The target is an NAD(P)-binding domain-containing protein from unclassified Wolbachia, possibly a single domain of it.

Target sequence: MHITIIGVGYVGLVSGTMLSEQGHKVDCIDINTEKIELLKSGKIPLYEPGLADYLENNIKSQRIRFFDSYFQINPNTEVVFITVDTPSDSLGNANLKNVYNAVSEVSERVNQDCLIVIKSTVPPGTAENIHNYLSNKGYNFDLGVNPEWLCCIALIGM

Starting binder: NRRWKMEDITKQDIKDFFKKQDKKYGINLKIKMTFMFRVQEFVEKNGTVSDTDMEKLIQALVKKYN

In silico complex, binder last:
Amino acid sequence: MHITIIGVGYVGLVSGTMLSEQGHKVDCIDINTEKIELLKSGKIPLYEPGLADYLENNIKSQRIRFFDSYFQINPNTEVVFITVDTPSDSLGNANLKNVYNAVSEVSERVNQDCLIVIKSTVPPGTAENIHNYLSNKGYNFDLGVNPEWLCCIALIGM
Amino acid sequence: NRRWKMEDITKQDIKDFFKKQDKKYGINLKIKMTFMFRVQEFVEKNGTVSDTDMEKLIQALVKKYN
Repeated sequence: MHITIIGVGYVGLVSGTMLSEQGHKVDCIDINTEKIELLKSGKIPLYEPGLADYLENNIKSQRIRFFDSYFQINPNTEVVFITVDTPSDSLGNANLKNVYNAVSEVSERVNQDCLIVIKSTVPPGTAENIHNYLSNKGYNFDLGVNPEWLCCIALIGM
Repeated sequence: NRRWKMEDITKQDIKDFFKKQDKKYGINLKIKMTFMFRVQEFVEKNGTVSDTDMEKLIQALVKKYN
């Protein structure tokens, strides 16, 4: 299956690497060009035992790839994971600007049969709000926030 | 035709359901994840979901994404 991951922090990198180890074709997008160039070389900016070996093997086999632009999204991608940061503001509220920007950029570039999965930490009701936001732009994607009972990717055969 | 509250659906119940549906239709990651979102949404609106409701949901997703 072709999978695109938007945002390559810790969660995005681990998810992308393990999905590629399972045989999926994984494209990782992050607008931080320096991070992307480091990852393309197989260097991991975080300590995670065993991850570097999986990453290197999957880069060599082209099961995982790294890009620094939304324009490089494959339009035939079947599932998109949104894993961008949602930093807290001065009142402790999650800033969803990066999530909304990511879903907007993705919606313009993928076919409407794509599933959009939000893995970023977001408040309750965010999935409905994003669905309504995209609907006002003429898009009707299947979309959801990765809830706790879905957090077991291994449950669904990953 | 059993009816389920969200808290009553175990990890094993979902595995058993997917195993049965995979034999009938062949289901992939996209179908499984979309189904789980649709079940959650259905229970939020209706309070429970039945085995018949779940069967109809998975059939519609197989038809949509096959």

All structures and binding outcomes here are computed predictions, not assay results.

## Mutant 1

Q: Could N28W, K32L and T34M give the binder a tighter hold on the target?

A: No, the predicted hold is far looser. In the starting binder, N28 rests against target M1, K32 hydrogen-bonds to the backbone of target I156, and T34 meets target D142. All three polar side chains become hydrophobic, and the mutant has no reliable pose to show which matters.

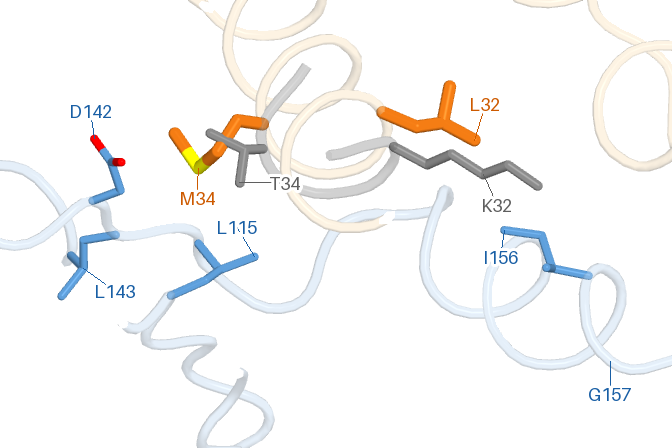
T34M and K32L near target D142 and I156, with old side chains gray, new ones orange and target residues blue. Each close-up shows one of several predicted models, with close polar atoms joined by dashes; the text goes by what most predictions agree on, which may be fewer bonds.

## Mutant 2

Q: If we make L29D and M36I, do we lose affinity?

A: Yes, predicted affinity falls. Binder L29 lies against target M1, H24 and I156, and binder M36 against target W149 and L150. No dependable pose emerges, but aspartate plausibly suits the largely oily surroundings of position 29 poorly.

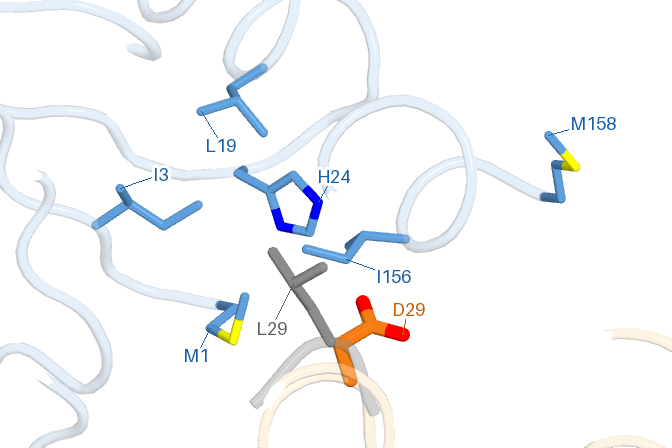
L29D beside target M1, H24 and I156.

## Mutant 3

Q: Quick sanity check on D22E and N28S: gain, loss, or wash?

A: A predicted loss. Binder D22 has no lasting contact, and N28 touches only target M1. Both mutations are mild and the new pose is uncertain, so contacts leave this unexplained.

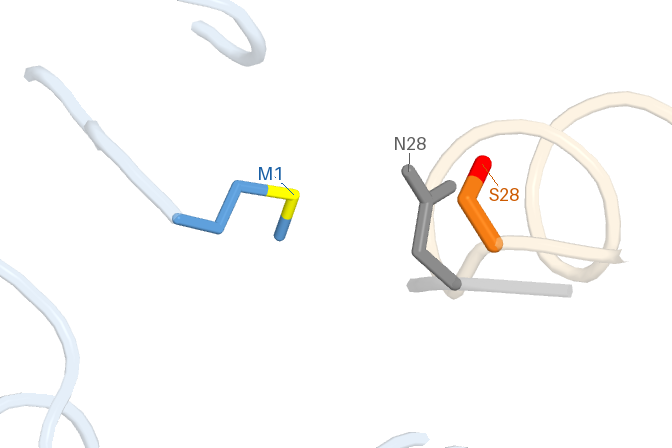
N28S beside target M1.

## Mutant 4

Q: Might Q40K and V43L tighten the binder's grip?

A: Yes, the modelled grip is tighter. Binder Q40 only grazes target P147 and W149, and V43 has no steady partner. Both K40 and L43 settle against W149, probably because their longer carbon chains can reach its broad ring. Binder F37 lets go of target L150, while K30 adds target C114. Both mutations carry forward into the best design so far.

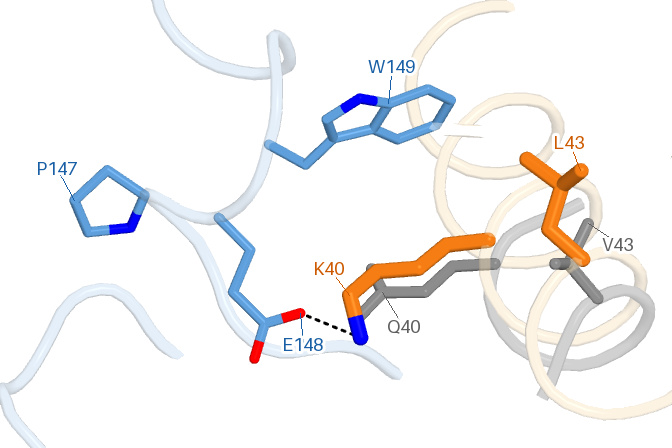
Q40K and V43L with target P147, E148 and W149.

## Mutant 5

Q: Do T10L, K11I, F18M and K30Y cost us affinity?

A: Yes, predicted affinity drops steeply, with no trustworthy pose. In the best design so far, T10 has no stable contact, K11 touches target I153 and F18 touches target L155. Binder K30 runs along target M1, E78, V79, C114 and L115 and hydrogen-bonds to the D113 backbone. A rigid tyrosine may fit that path badly, though it is not tested alone.

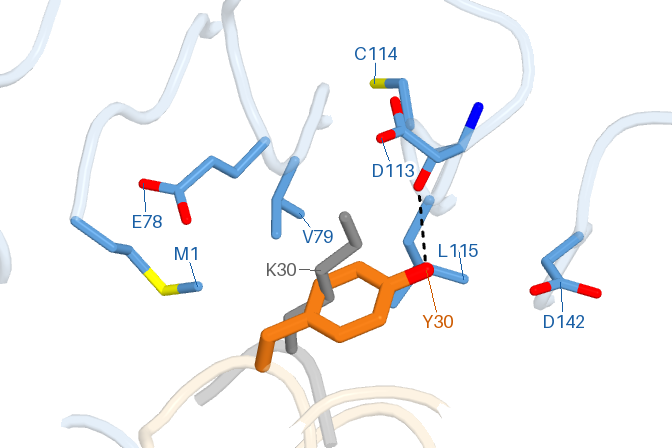
K30Y among target M1, E78, V79, D113 and L115.

## Mutant 6

Q: How about I14M, K15L, M36I and E41Q: gain, loss, or wash?

A: A computed gain. Binder I14 only brushes target L150, whereas M14 lies against L150 and I153. L15 also reaches target I153, where K15 had no steady contact. Position 36 trades target W149 for L150, and Q41 just grazes target L143. Fuller hydrophobic cover of this loop is a likely reason. All four carry forward, including M36I, which shared in the loss of mutant 2.

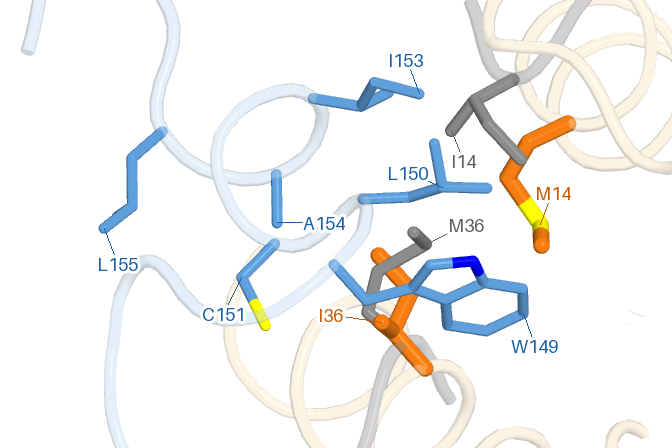
M36I and I14M near target W149, L150 and I153.

## Mutant 7

Q: Could N28E, M33F and L43W give a tighter hold?

A: No, a much looser one is expected. Binder M33 nestles against target F81, V117 and A154, N28 touches target M1, and L43 currently has no steady contact. A stiff ring may not fit where methionine bends, but the pose is too uncertain to tell.

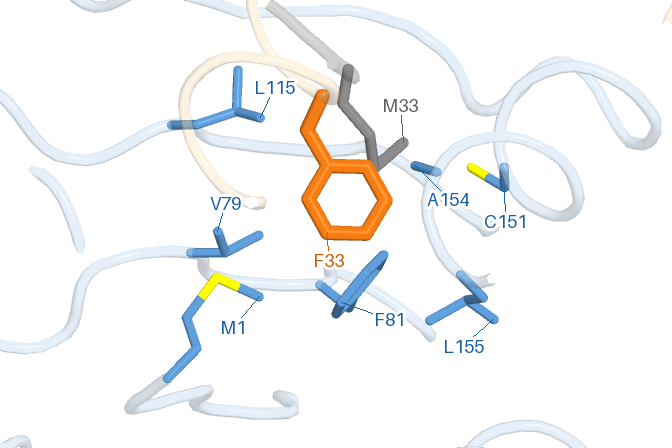
M33F near target F81, L115 and A154.

## Mutant 8

Q: If we make D8E, K11E and I58M, do we lose affinity?

A: No, predicted affinity rises greatly. Binder K11 touches target I153, whereas E11 lies against L150 and C152. Binder M14 and F18 gain target L155 and L29 gains I156, as contacts with I153 and A154 fall away. Positions 8 and 58 make no steady contact before or after, so E11 may be reseating the target loop, though nothing isolates it. All three mutations join the best design so far.

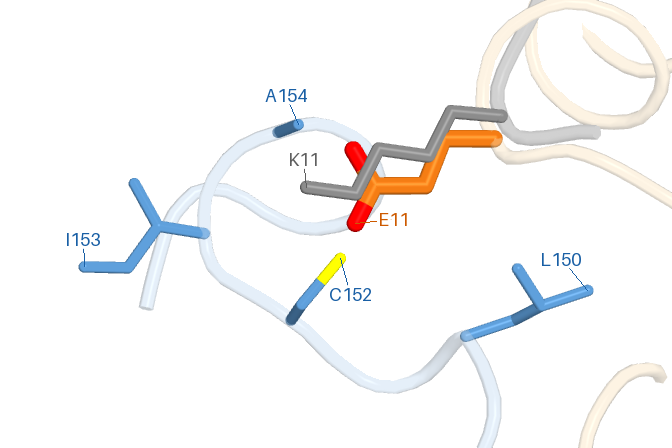
K11E beside target L150, C152 and I153.

## Mutant 9

Q: Quick check on M6I and F18A: gain, loss, or wash?

A: A large predicted loss. Binder M6 rests on target W149 and F18 on target L155, and neither replacement keeps its contact, presumably for lack of reach. The pose shifts, bringing binder E11 close to target E148, where a backbone hydrogen bond comes with an unfavorable pairing of like charges.

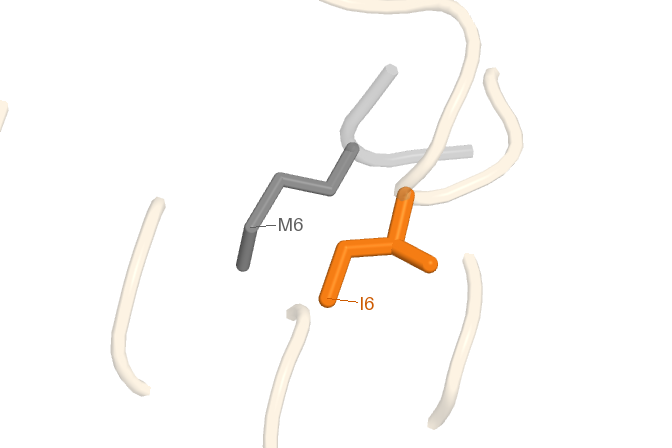
M6I, with the old binder laid onto the new pose and no target residue near enough to draw.

## Mutant 10

Q: Would E11M, F18Q and V39T strengthen the hold?

A: No, the computed hold is far weaker. Binder position 11 moves from target L150 and C152 to W149 and I153. Q18 loses target L155, T39 loses target W149, and binder M14 slips off L150 and L155. Polar groups at 18 and 39 probably make poor partners for these hydrophobic side chains.

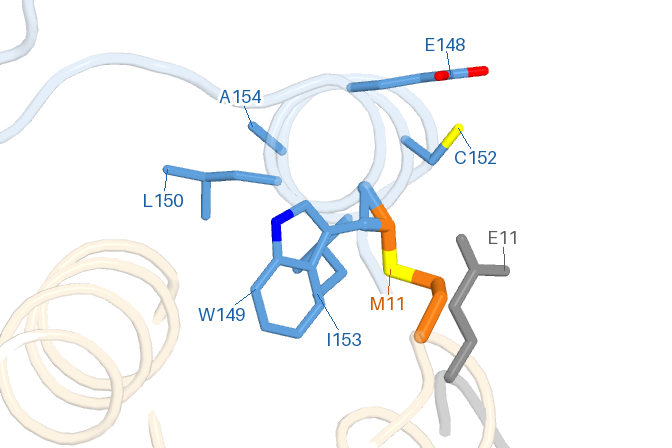
E11M near target W149, L150, C152 and I153.

## Mutant 11

Q: With E11L, L29K, T34S and V39E, does affinity fall?

A: Yes, sharply in the prediction, and no credible pose remains. Binder E11 had met target L150 and C152, and T34 target D142. L29K puts a charge where the binder covered target M1 and I156, and V39E does so at target W149. Burying either charge could be costly.

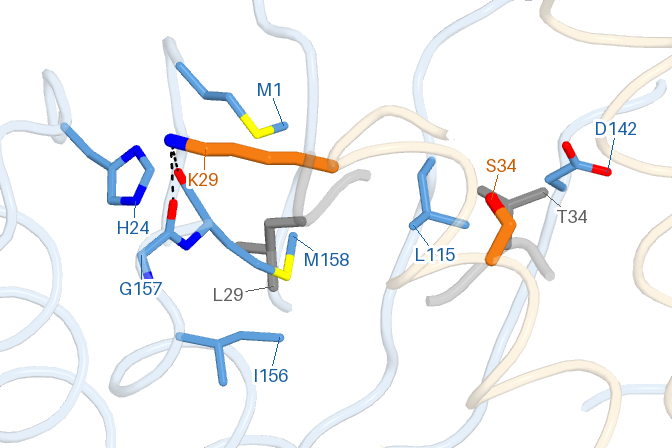
L29K and T34S near target M1, I156 and D142.

## Mutant 12

Q: And E11K, M14I, I36M and K40Q: gain, loss, or wash?

A: A heavy modelled loss. Each mutation restores a starting residue. K11 and I14 barely reach the target, giving up the L150 contacts of E11 and M14, and M36 misses target C151, which I36 touches. Q40 lacks the charge for the salt bridge that K40 now makes with target E148. These four positions appear to matter as a group.

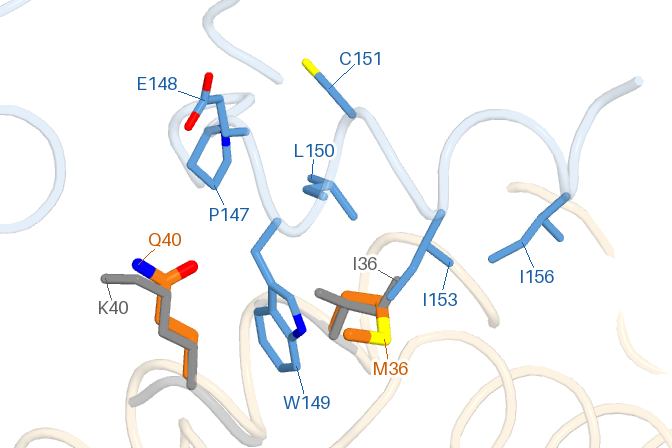
I36M and K40Q near target E148, W149, L150 and C151.

## Mutant 13

Q: Could E11D, L15P and L43K give the binder a tighter hold?

A: No, the predicted hold loosens greatly and the pose moves. D11 meets target W149 instead of L150 and C152, despite keeping the charge. P15 loses target L155, and proline may also disturb the binder's first helix. K43 gives up the contact L43 makes with target W149.

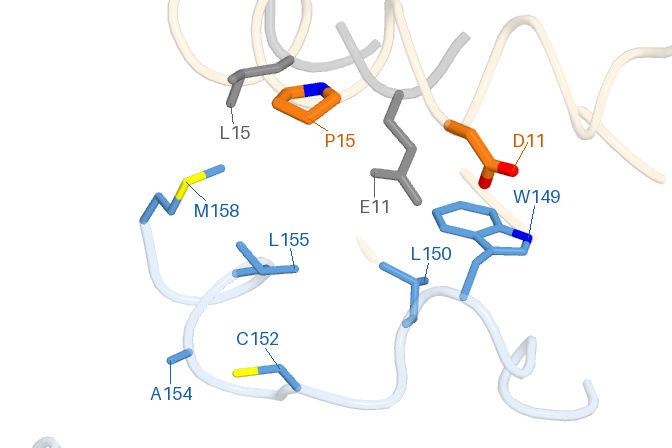
E11D and L15P near target W149, L150, C152 and L155.

## Mutant 14

Q: If we make R38H and L43W, do we lose affinity?

A: Yes, a great deal by prediction, with no convincing pose. Binder R38 forms a salt bridge with target D142, which a shorter, mostly neutral histidine is unlikely to keep. Tryptophan may also be too bulky where L43 meets target W149, though it has company here as in mutant 7.

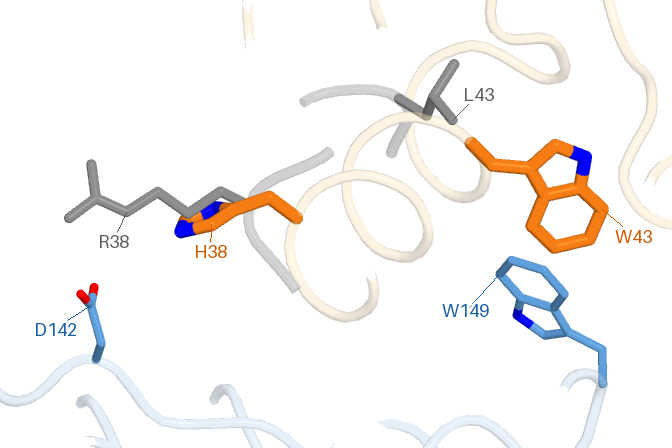
R38H and L43W with target D142 and W149.

## Mutant 15

Q: Sanity check on M14K, K30W, K32M and I36K: gain, loss, or wash?

A: A large expected loss, without a reliable pose. Binder M14 and I36 both cover target L150, so lysines would bring charge to an oily patch. K30W removes the amine likely to bond with the target D113 backbone. Binder K32 only skims target L155 and I156.

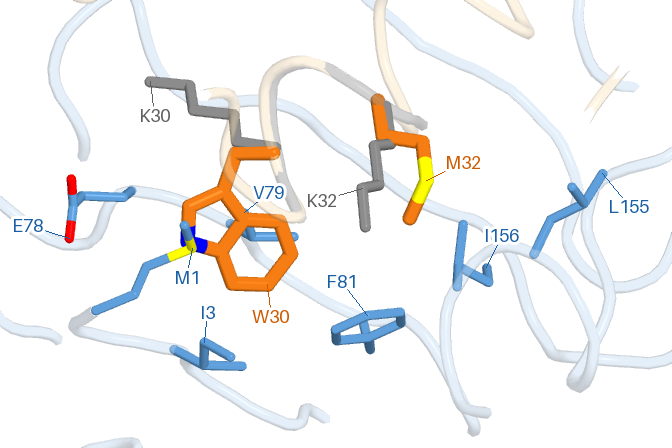
K30W and K32M near target V79, F81 and I156, with the mutant laid onto the earlier design's pose.

## Mutant 16

Q: Might E11Q, M33E and K40R tighten the grip?

A: No, the modelled grip is far looser and the pose is unresolved. E11Q removes a charge beside target L150 and C152, while K40R keeps one beside target E148. M33E looks the harshest, putting an acid where methionine lies against target F81, V117, N146 and I156.

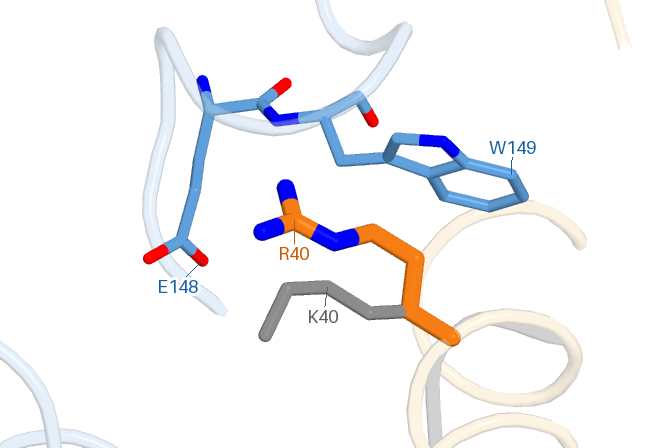
K40R beside target E148 and W149, with the mutant laid onto the earlier design's pose.

## Mutant 17

Q: Do E11N, L29D and K40E cost us affinity?

A: Yes, predicted affinity falls a long way, and the binder shifts. N11 trades target L150 and C152 for W149, while D29 keeps target M1 but loses I156. E40 loses target W149 and the salt bridge with E148, which probably repels it. Binder M14 and F18 also leave target L155.

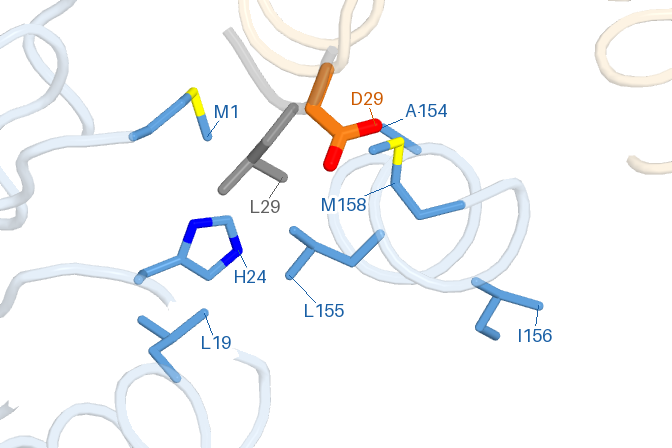
L29D near target M1, H24 and I156.

## What the predictions favor

The best design overall is mutant 8, which includes the mutations of mutants 4 and 6. It has a confidently modelled interface and is predicted to bind far better than the starting binder.

Final binder: NRRWKMEEITEQDMLDFFKKQDKKYGINLKIKMTFIFRVKQFLEKNGTVSDTDMEKLMQALVKKYN

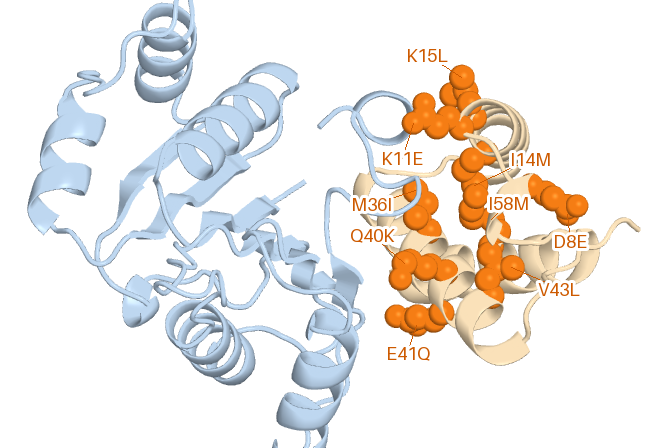
The final complex, with the target pale blue, the binder pale orange and side chains that differ from the start as orange spheres.

No mutation is tested alone, so these preferences are inferred. The predictions favor a hydrophobic core along the binder's second helix, with L29 on target M1 and I156, and M33 and F37 on the strands around V117. They also favor hydrophobic cover for target W149, L150 and L155, supplied by binder M6, I9, M14, L15, F18, I36, V39 and L43.

Around this core, positive charges suit the target's acids: binder R38 and K64 pair with D142, and K40 with E148. Binder K30 and Y65 add hydrogen bonds to the target D113 backbone and D142. Glutamate is favored at binder position 11, where every mutant replacing it fares far worse.

The predictions argue against charges at binder positions 14, 29, 33, 36, 39 and 43, aromatic rings at 30, 33 and 43, small or polar residues at 18, proline at 15, and an acid facing target E148.